# Mutating an antibody Fv against a DUF3343 domain-containing protein

Target, a DUF3343 domain-containing protein from Actinomycetota: MNESNCYVILFDSTHQALSGEKALKEGGIKHAVINTPREFSVDCGISLRVEPHLKDDAVSALDAGGVMHAGVEPYRSRWK

Starting antibody Fv, heavy and light variable domains: VH: QVQLQESGPGLVKPSQTLSLTCTVSAYSITSGDLWNWIRQHPGKGLEWIGYINDKGKTYYNPSLKSRVTISRDTSKNQFSLKLSSVTAADTAVYYCARLSFAEDGASWGQGTTLTVSS VL: DIQMTQSPSSLSASVGDRVTITCRASQNIYMQLAWYQQKPGKVPKPLIYSASSLQSGVPSRFSGSGSGTDFTLTISSLQPEDVATYFCHQLLLTPFTFGAGTKLELK

Predicted structure:
């Protein structure tokens, strides 16, 4: 079993992803904009990556901003 | 591993509809990714025409939107371009391409030249 | 539409030179940038995806860097077979626009 080290927030459109990134910035939630991992079947080439302890805060920030998302998935990222 | 091959006429008369087909092998067009048409005018740069995604939804370049239809035949693993009301300005090499947001990037067909001439 | 500005439009360099080609986007495109190599009469060949990731089968002398609006393609030691036109391509928002190209020649 591969261990996950982050969560990826998926979107159905680039416009939704950009709104999501703005909502996380405004909420002070540490995140990264990444290329959507191949294993996720969505129309949007960018996704938001958050550390596990920030998952619930990130979802709350999106909900508060009225930003629709296509799912929040555990993932193993190879960032530095 | 994925291979794309364009097919269609080499010559089309002005005002007619251009029709091109891309045949995809070693990967299903319903399994993900974006299935694009891109063209290159003689001696010029590249212009993105549009794509159809793995769910059949289409997106077009606004500059061509009124004349473009992209469709697919999933049983043949093919997707197609129709461009109506062509003029000499539509003379170009037409490419089909798989654009992946995943780690393997992009795959292109070999291109097919279309000439619009009376 | 997102404008992609490449510079220089052309350059000449000698075998062994370090070559740098730049691409600027008219707005933040994050890392949604690809680089292509095109030789006369040939299909564009993918080199770099996601700004800095090397496409499989591409020699390691090619590298990409940058994010946001400013991007660079580097050839660490130019080889004769690297003579080509190089294009950048943004993949953030449709229409997925290309740069006008940089023609690279040998001195």
């Amino acid at each position: 079993m591969n261990e996950s080290n982050c969560y990826v927030i998926l979107f159905d459109s680039t416009h939704q992803a950009l709104s999501g990134e703005k909502a996380l910035k405004e909420g002070g939630i540490k995140h990264a904009v990444i290329n959507t991992p191949r294993e996720f079947s969505v129309d949007c080439g960018i996704s938001l990556r958050v550390e596990p302890h920030l998952k619930d805060d990130a979802v709350s920030a999106l909900d508060a901003g009225g930003v629709m998302h296509a799912g929040v998935e555990p993932y193993r990222s190879r960032w530095k | 591993q994925v291979q794309l091959q364009e097919s269609g006429p080499g010559l089309v008369k002005p005002s007619q509809t251009l029709s091109l087909t891309c045949t995809v092998s070693a990967y299903s067009i319903t399994s993900g990714d974006l299935w694009n048409w891109i063209r290159q005018h003689p001696g010029k740069g590249l212009e993105w025409i549009g794509y159809i995604n793995d769910k059949g939804k289409t997106y077009y370049n606004p500059s061509l939107k009124s004349r473009v239809t992209i469709s697919r035949d999933t049983s043949k693993n093919q997707f197609s371009l129709k461009l109506s009301s062509v003029t000499a300005a539509d003379t170009a090499v037409y490419y089909c391409a798989r654009l992946s947001f995943a780690e393997d990037g992009a795959s292109w067909g070999q291109g097919t030249t279309l000439t619009v001439s009376s | 539409d997102i404008q992609m500005t490449q510079s220089p439009s052309s350059l000449s360099a000698s075998v062994g030179d370090r070559v740098t080609i730049t691409c600027r986007a008219s707005q933040n495109i994050y890392m949604q940038l690809a680089w292509y190599q095109q030789k006369p009469g040939k299909v564009p060949k993918p080199l770099i995806y996601s700004a800095s990731s090397l496409q499989s089968g591409v020699p390691s002398r090619f590298s990409g860097s940058g994010s946001g609006t400013d991007f660079t393609l580097t050839i660490s030691s130019l080889q004769p077979e690297d003579v080509a036109t190089y294009f950048c391509h943004q993949l953030l928002l449709t229409p997925f626009t290309f740069g006008a190209g940089t023609k690279l020649e040998l001195k």

The site on the target comprised helical residues T14, H15, L18 and E21, strand residues V33, I34, N35 and I46, and loop residues R38 and S41 through G45. The heavy chain mainly faced the loop residues, while the light chain covered the helical and strand surface.

All structures and binding outcomes described here were predicted by computation, not measured. Residues are numbered sequentially along each chain, and binder residues are labelled heavy or light. Each variant was compared with the parent sequence, meaning the best design up to that point.

## Light Y30->G + light S50->T

Light Y30, in CDR-L1, rested against target L18 and V33, and light S50, in CDR-L2, hydrogen-bonded to target N35. With Y30->G + S50->T, the binder was predicted to rank below the parent sequence, which was retained.

The variant could not be placed on the target with confidence. Glycine may have left a hydrophobic patch uncovered, or threonine's extra methyl may have crowded the hydrogen bond; the two effects could not be separated.

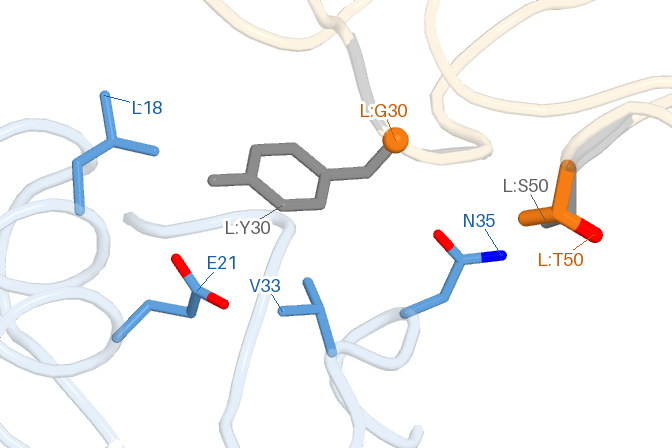
Light Y30->G + light S50->T, overlaid on the parent pose near target L18, E21, V33 and N35, with old side chains gray, new ones orange and target residues blue. Each close-up shows one of several predicted models, with close polar atoms joined by dashes; the text goes by what most predictions agree on, which may be fewer bonds.

## Light L92->D

In CDR-L3, light L92 nestled against target T14 and I46, and its backbone hydrogen-bonded to T14. Predicted engagement of the target by the L92->D variant waned, and the mutation was dropped.

No reliable pose emerged. Aspartate is costly to remove from water, and it probably made a poor neighbour for the hydrocarbon side chain of target I46.

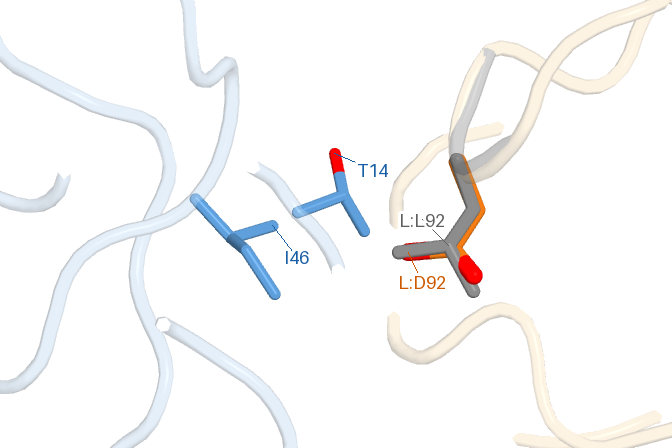
Light L92->D, overlaid on the parent pose beside target T14 and I46.

## Light M31->Y

Light M31, in CDR-L1, only grazed target N35. According to the prediction, M31->Y left the binder holding the target less tightly, so methionine stayed.

The binding geometry became uncertain. Tyrosine's rigid ring or its hydroxyl may have fitted poorly, although the loss of so faint a contact explained little.

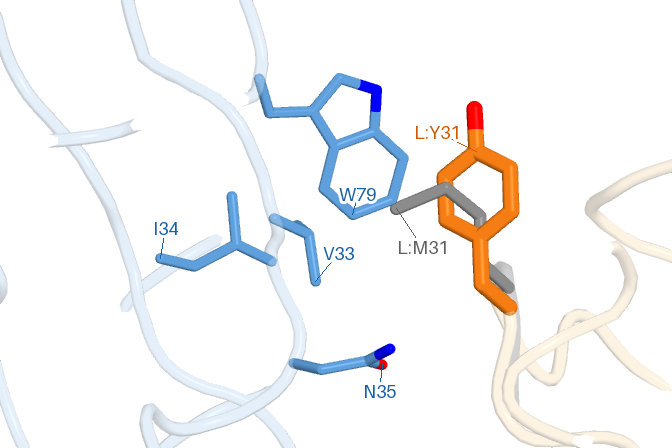
Light M31->Y with target V33, I34, N35 and W79.

## Heavy Y27->L + light Y30->H

Heavy Y27, in CDR-H1, hydrogen-bonded to target R38, while light Y30 covered target L18 and V33. With Y27->L + Y30->H, the binder likely ranked below the parent sequence in the prediction, and neither mutation was kept.

The model settled on no dependable pose. Leucine cannot hydrogen-bond through its side chain, and histidine is smaller and more polar than tyrosine. Both replacements of light Y30 accompanied a decline, which suggested a role for its ring, but neither was tested alone.

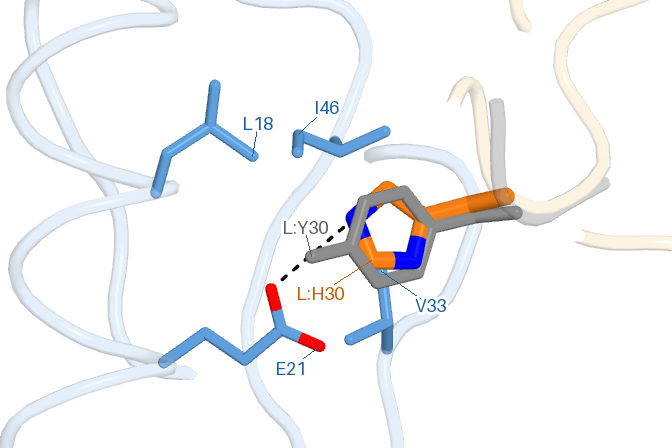
Light Y30->H with target L18, E21, V33 and I46.

## Light T94->K

Light T94, in CDR-L3, had no consistent contact with the target. Computed engagement by the T94->K variant intensified, and it became the parent sequence.

The lysine just brushed target D43. A positive charge near that carboxylate may have offered electrostatic attraction, but no salt bridge appeared, and the contact alone hardly accounted for the gain.

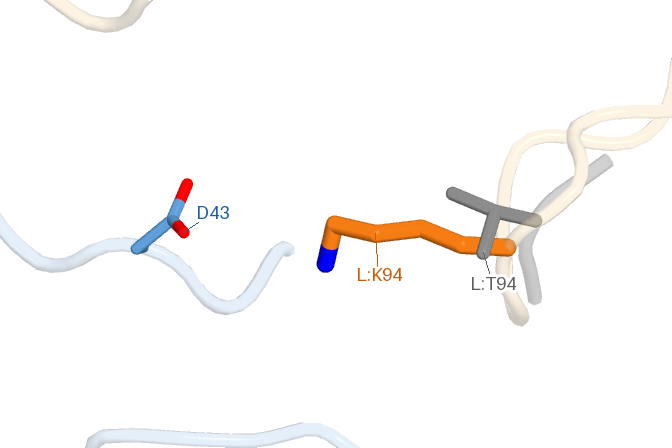
Light T94->K with target D43.

## Heavy D33->Q

In the current parent sequence, heavy D33 of CDR-H1 formed a salt bridge with target R38. The prediction was that D33->Q left the binder gripping the target less tightly, and aspartate was retained.

Glutamine made only a glancing contact with target V42. Target R38 also lost its hydrogen bond to heavy S100, its packing against heavy A102 and its proximity to the like-charged heavy R98. The aspartate therefore seemed to hold R38 where CDR-H3 could reach it.

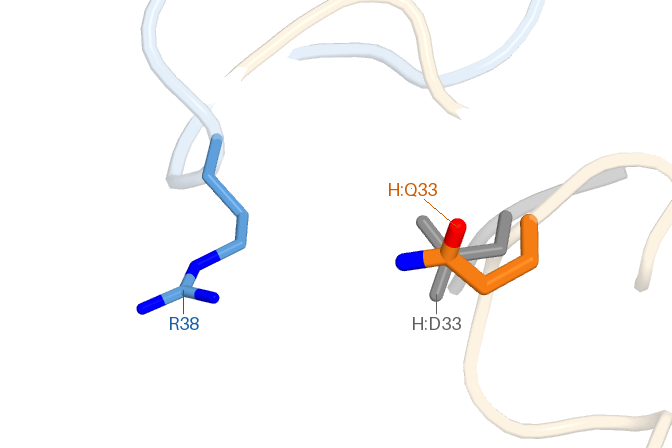
Heavy D33->Q with target R38.

## Heavy D54->S + heavy A102->L

Heavy D54, in CDR-H2, hydrogen-bonded to target S41, and heavy A102, in CDR-H3, lay against target R38. With D54->S + A102->L, the binder's predicted rank fell below that of the parent sequence, which stood.

No trustworthy complex was obtained. Leucine may have been too bulky beside target R38, or serine too short to reach target S41, and either could have caused the decline.

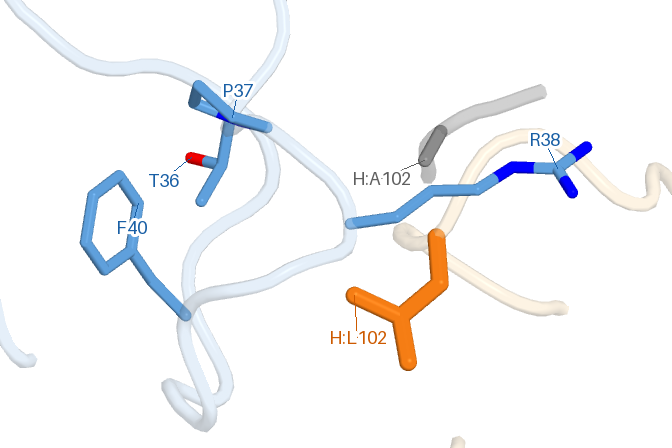
Heavy A102->L with target T36, P37, R38 and F40.

## Heavy S100->D + light S50->D

Both serines made hydrogen bonds, heavy S100 of CDR-H3 to target R38 and light S50 to target N35. Modelled engagement by the S100->D + S50->D variant waned sharply, and it was set aside.

Its position on the target was unresolved. An aspartate near an arginine can be attractive, but heavy D33 and D104 already supplied negative charge there, so another may have been repelled. At light 50, a carboxylate may have suited the space less well than a small neutral hydroxyl. Neither explanation was isolated.

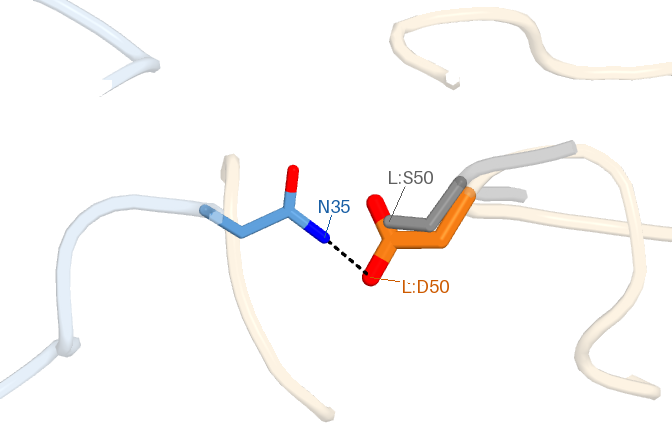
Light S50->D with target N35.

## Heavy Y59->L

Heavy Y59, in CDR-H2, both leaned against target D43 and hydrogen-bonded to it. Y59->L was expected to leave the binder attached less tightly and was not carried forward.

Leucine kept no lasting contact with the target. It presumably lacked both the reach of the ring and the hydroxyl that made tyrosine a suitable partner for aspartate.

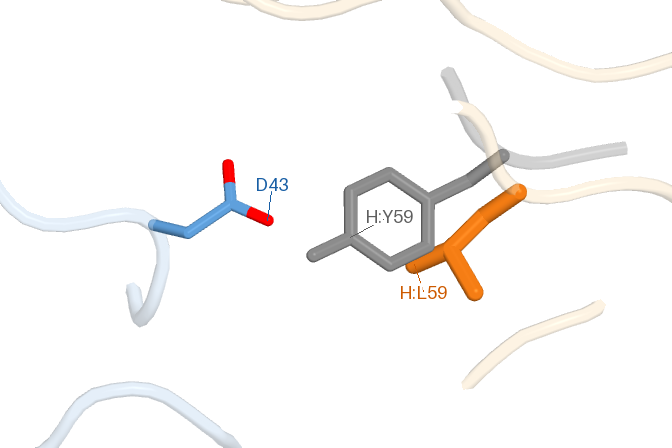
Heavy Y59->L with target D43.

## Light Q32->K

Light Q32, in CDR-L1, hydrogen-bonded to target N35 and touched target I46 in this parent sequence. With Q32->K, the binder was computed to rank higher, and the variant became the new parent sequence.

Lysine preserved those interactions, lay against target G45 and hydrogen-bonded to its backbone, as glutamine had in the starting model. Light M31 gained contact with target I34, while heavy D54 lost its bond to target S41. Lysine probably suited the position because its long aliphatic stem could cover I46 while its amino group reached polar acceptors.

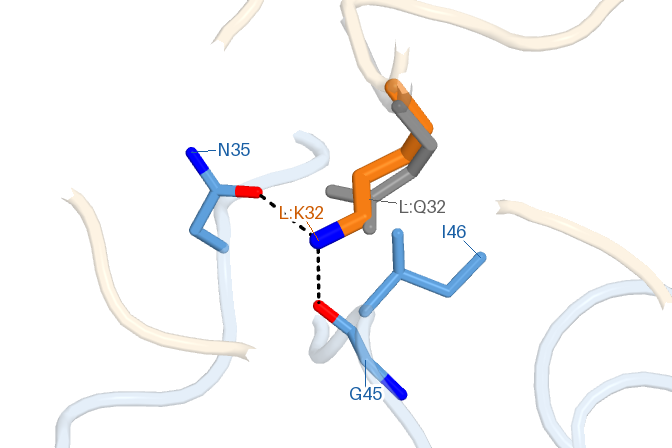
Light Q32->K with target N35, G45 and I46.

## Light M31->F + light L93->M

Light M31 now lay along target V33, I34 and N35, and light L93, in CDR-L3, rested on target T14. Predicted engagement by the M31->F + L93->M variant strengthened, and both mutations entered the parent sequence.

Phenylalanine covered the same stretch of strand, and methionine extended from target T14 to H15. The backbone of heavy A102 gained a hydrogen bond to target N35, although packing was lost between light Y30 and target I46 and between light K32 and target G45. A flat nonpolar ring on the strand and a longer flexible chain on the helix may each have improved the fit, but the credit could not be divided.

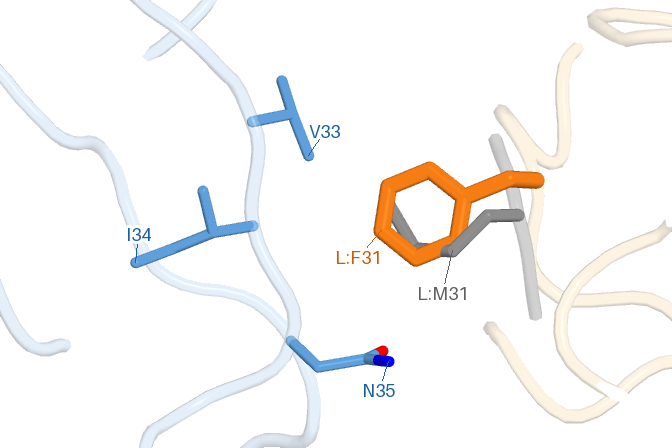
Light M31->F with target V33, I34 and N35.

## Heavy A102->S

Heavy A102 sat against target R38 and bonded to target N35 through its backbone. In the model, A102->S left the binder holding the target about as tightly as before, so the parent sequence was unchanged.

Serine kept the backbone bond and exchanged packing for a hydrogen bond to target R38. The new bond perhaps only repaid the cost of taking a hydroxyl out of water. Together with the earlier leucine variant, this hinted that small size mattered more here than polarity.

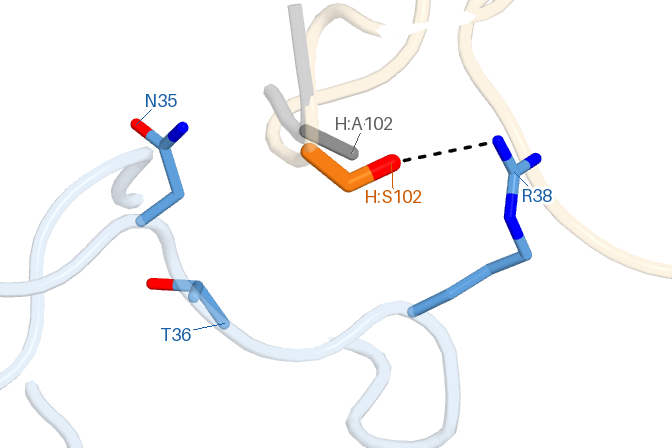
Heavy A102->S with target N35, T36 and R38.

## Heavy D33->E + light F31->W

Heavy D33 was salt-bridged to target R38, and light F31 covered target V33, I34 and N35. With D33->E + F31->W, the binder was predicted to rank far below the parent sequence, and both mutations were discarded.

Glutamate kept the salt bridge, tryptophan kept the strand contacts and added a hydrogen bond to target N35, and light Y30 regained target I46. However, heavy S100 lost its hydrogen bond to target R38, and both heavy A102 and light S50 lost theirs to target N35. One or both larger side chains may have displaced these neighbours, showing how a mutation can preserve its own contacts within a disrupted network.

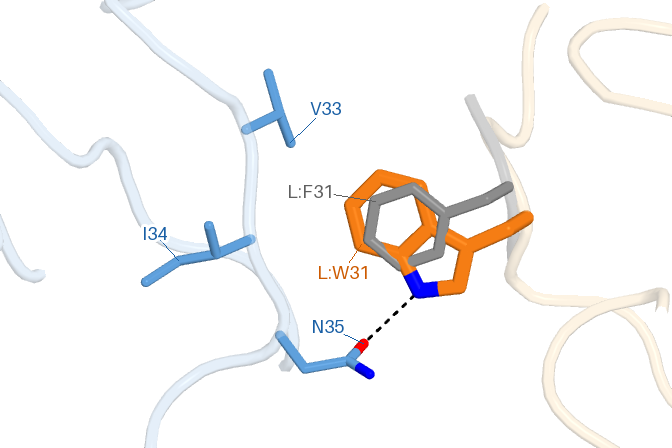
Light F31->W with target V33, I34 and N35.

## Heavy K57->H

Heavy K57, in CDR-H2, made only marginal contact with target D43. Computed engagement by the K57->H variant persisted essentially unchanged, and lysine remained.

Histidine likewise only skimmed target D43. This peripheral position apparently contributed little with either side chain.

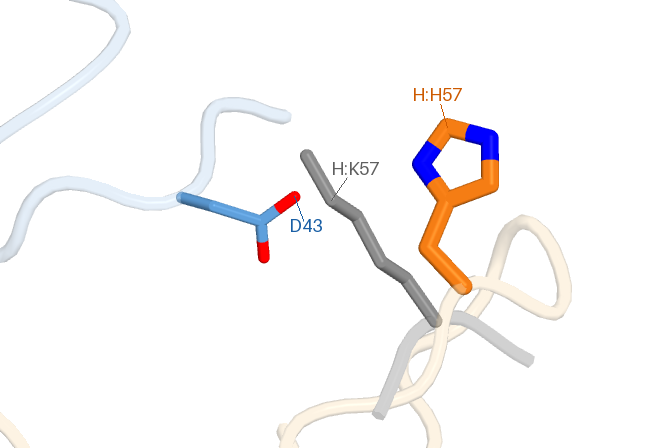
Heavy K57->H with target D43.

## Light L92->N

Light L92 still fitted against target T14 and I46, with its backbone bonded to T14. By prediction, L92->N left the binder holding the target much less tightly, and leucine was kept.

The pose could not be established reliably. Asparagine resembles leucine in outline but is polar. Since both it and aspartate fared poorly, the likely problem was loss of hydrophobic surface rather than charge alone.

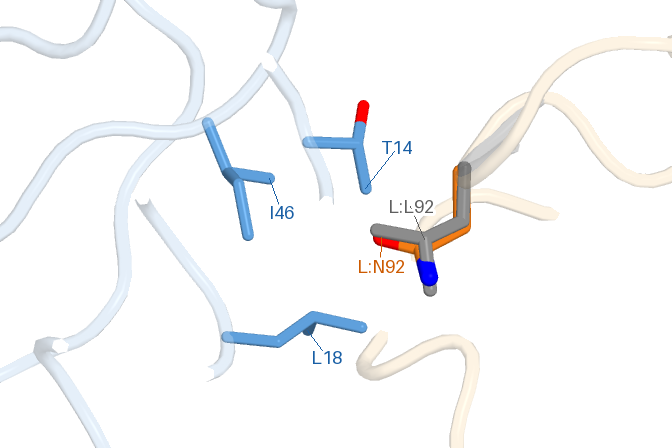
Light L92->N, overlaid on the parent pose near target T14, L18 and I46.

## Light F31->Y

Light F31 spanned target V33, I34 and N35. With F31->Y, the binder's modelled rank dropped below that of the parent sequence, and phenylalanine stayed.

Tyrosine maintained no stable contact with the target. It differs from phenylalanine only by a hydroxyl, which probably found no room or no bonding partner. That reading also fitted the earlier M31->Y result.

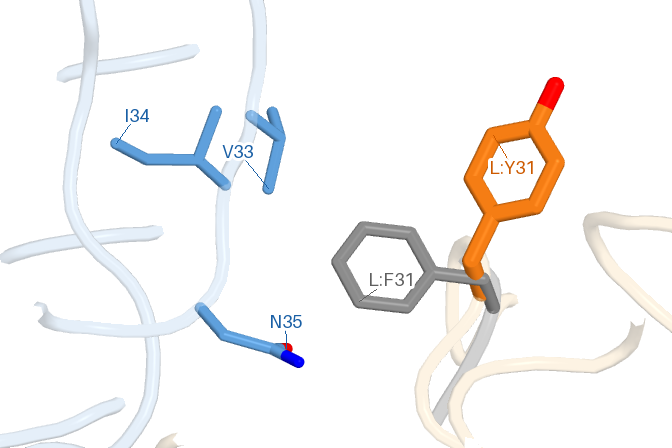
Light F31->Y with target V33, I34 and N35.

## The resulting design

The best design overall carried light M31->F + Q32->K + L93->M + T94->K, with the heavy chain unchanged. It was predicted to bind far better than the starting Fv, with moderate confidence in the modelled interface.

Final sequence: VH: QVQLQESGPGLVKPSQTLSLTCTVSAYSITSGDLWNWIRQHPGKGLEWIGYINDKGKTYYNPSLKSRVTISRDTSKNQFSLKLSSVTAADTAVYYCARLSFAEDGASWGQGTTLTVSS VL: DIQMTQSPSSLSASVGDRVTITCRASQNIYFKLAWYQQKPGKVPKPLIYSASSLQSGVPSRFSGSGSGTDFTLTISSLQPEDVATYFCHQLLMKPFTFGAGTKLELK

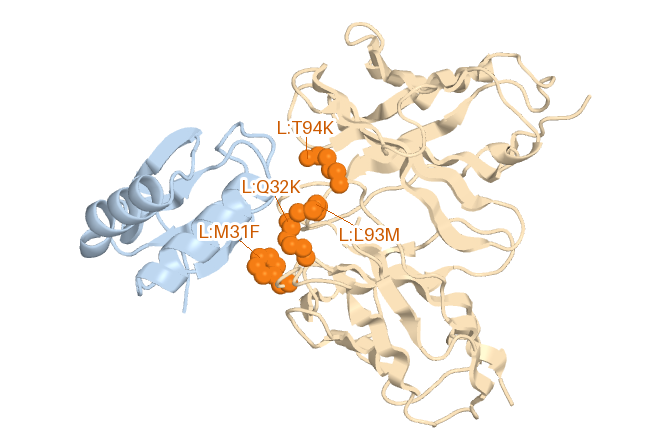
The final complex, with the target pale blue, the binder pale orange and side chains that differ from the start shown as orange spheres.

## What the target wants from a binder

On the helical and strand surface, the predictions favored hydrophobic coverage: leucine at light 92 against target T14 and I46, and phenylalanine at light 31 along target V33 to N35. Lysine was favored at light 32, reaching target N35, G45 and I46, and at light 94 near target D43, for less clear reasons. Light Y30 over target L18, E21 and V33, light S50 at target N35 and light M93 at target T14 and H15 belonged to the preferred design, though none was tested alone.

On the loop, the predictions favored a closely fitted polar network. Heavy D33 and D104 paired with target R38, supported by heavy S100 and a small alanine or serine at heavy 102. Heavy Y51 and Y59 hydrogen-bonded to target D43, and heavy F101 covered target D43 to G45.

The predictions disfavored aspartate or asparagine at light 92, tyrosine at light 31, neutral glutamine at heavy 33 and leucine at heavy 59. Paired mutations also cautioned against adding bulk or further acidic groups around target R38 and N35.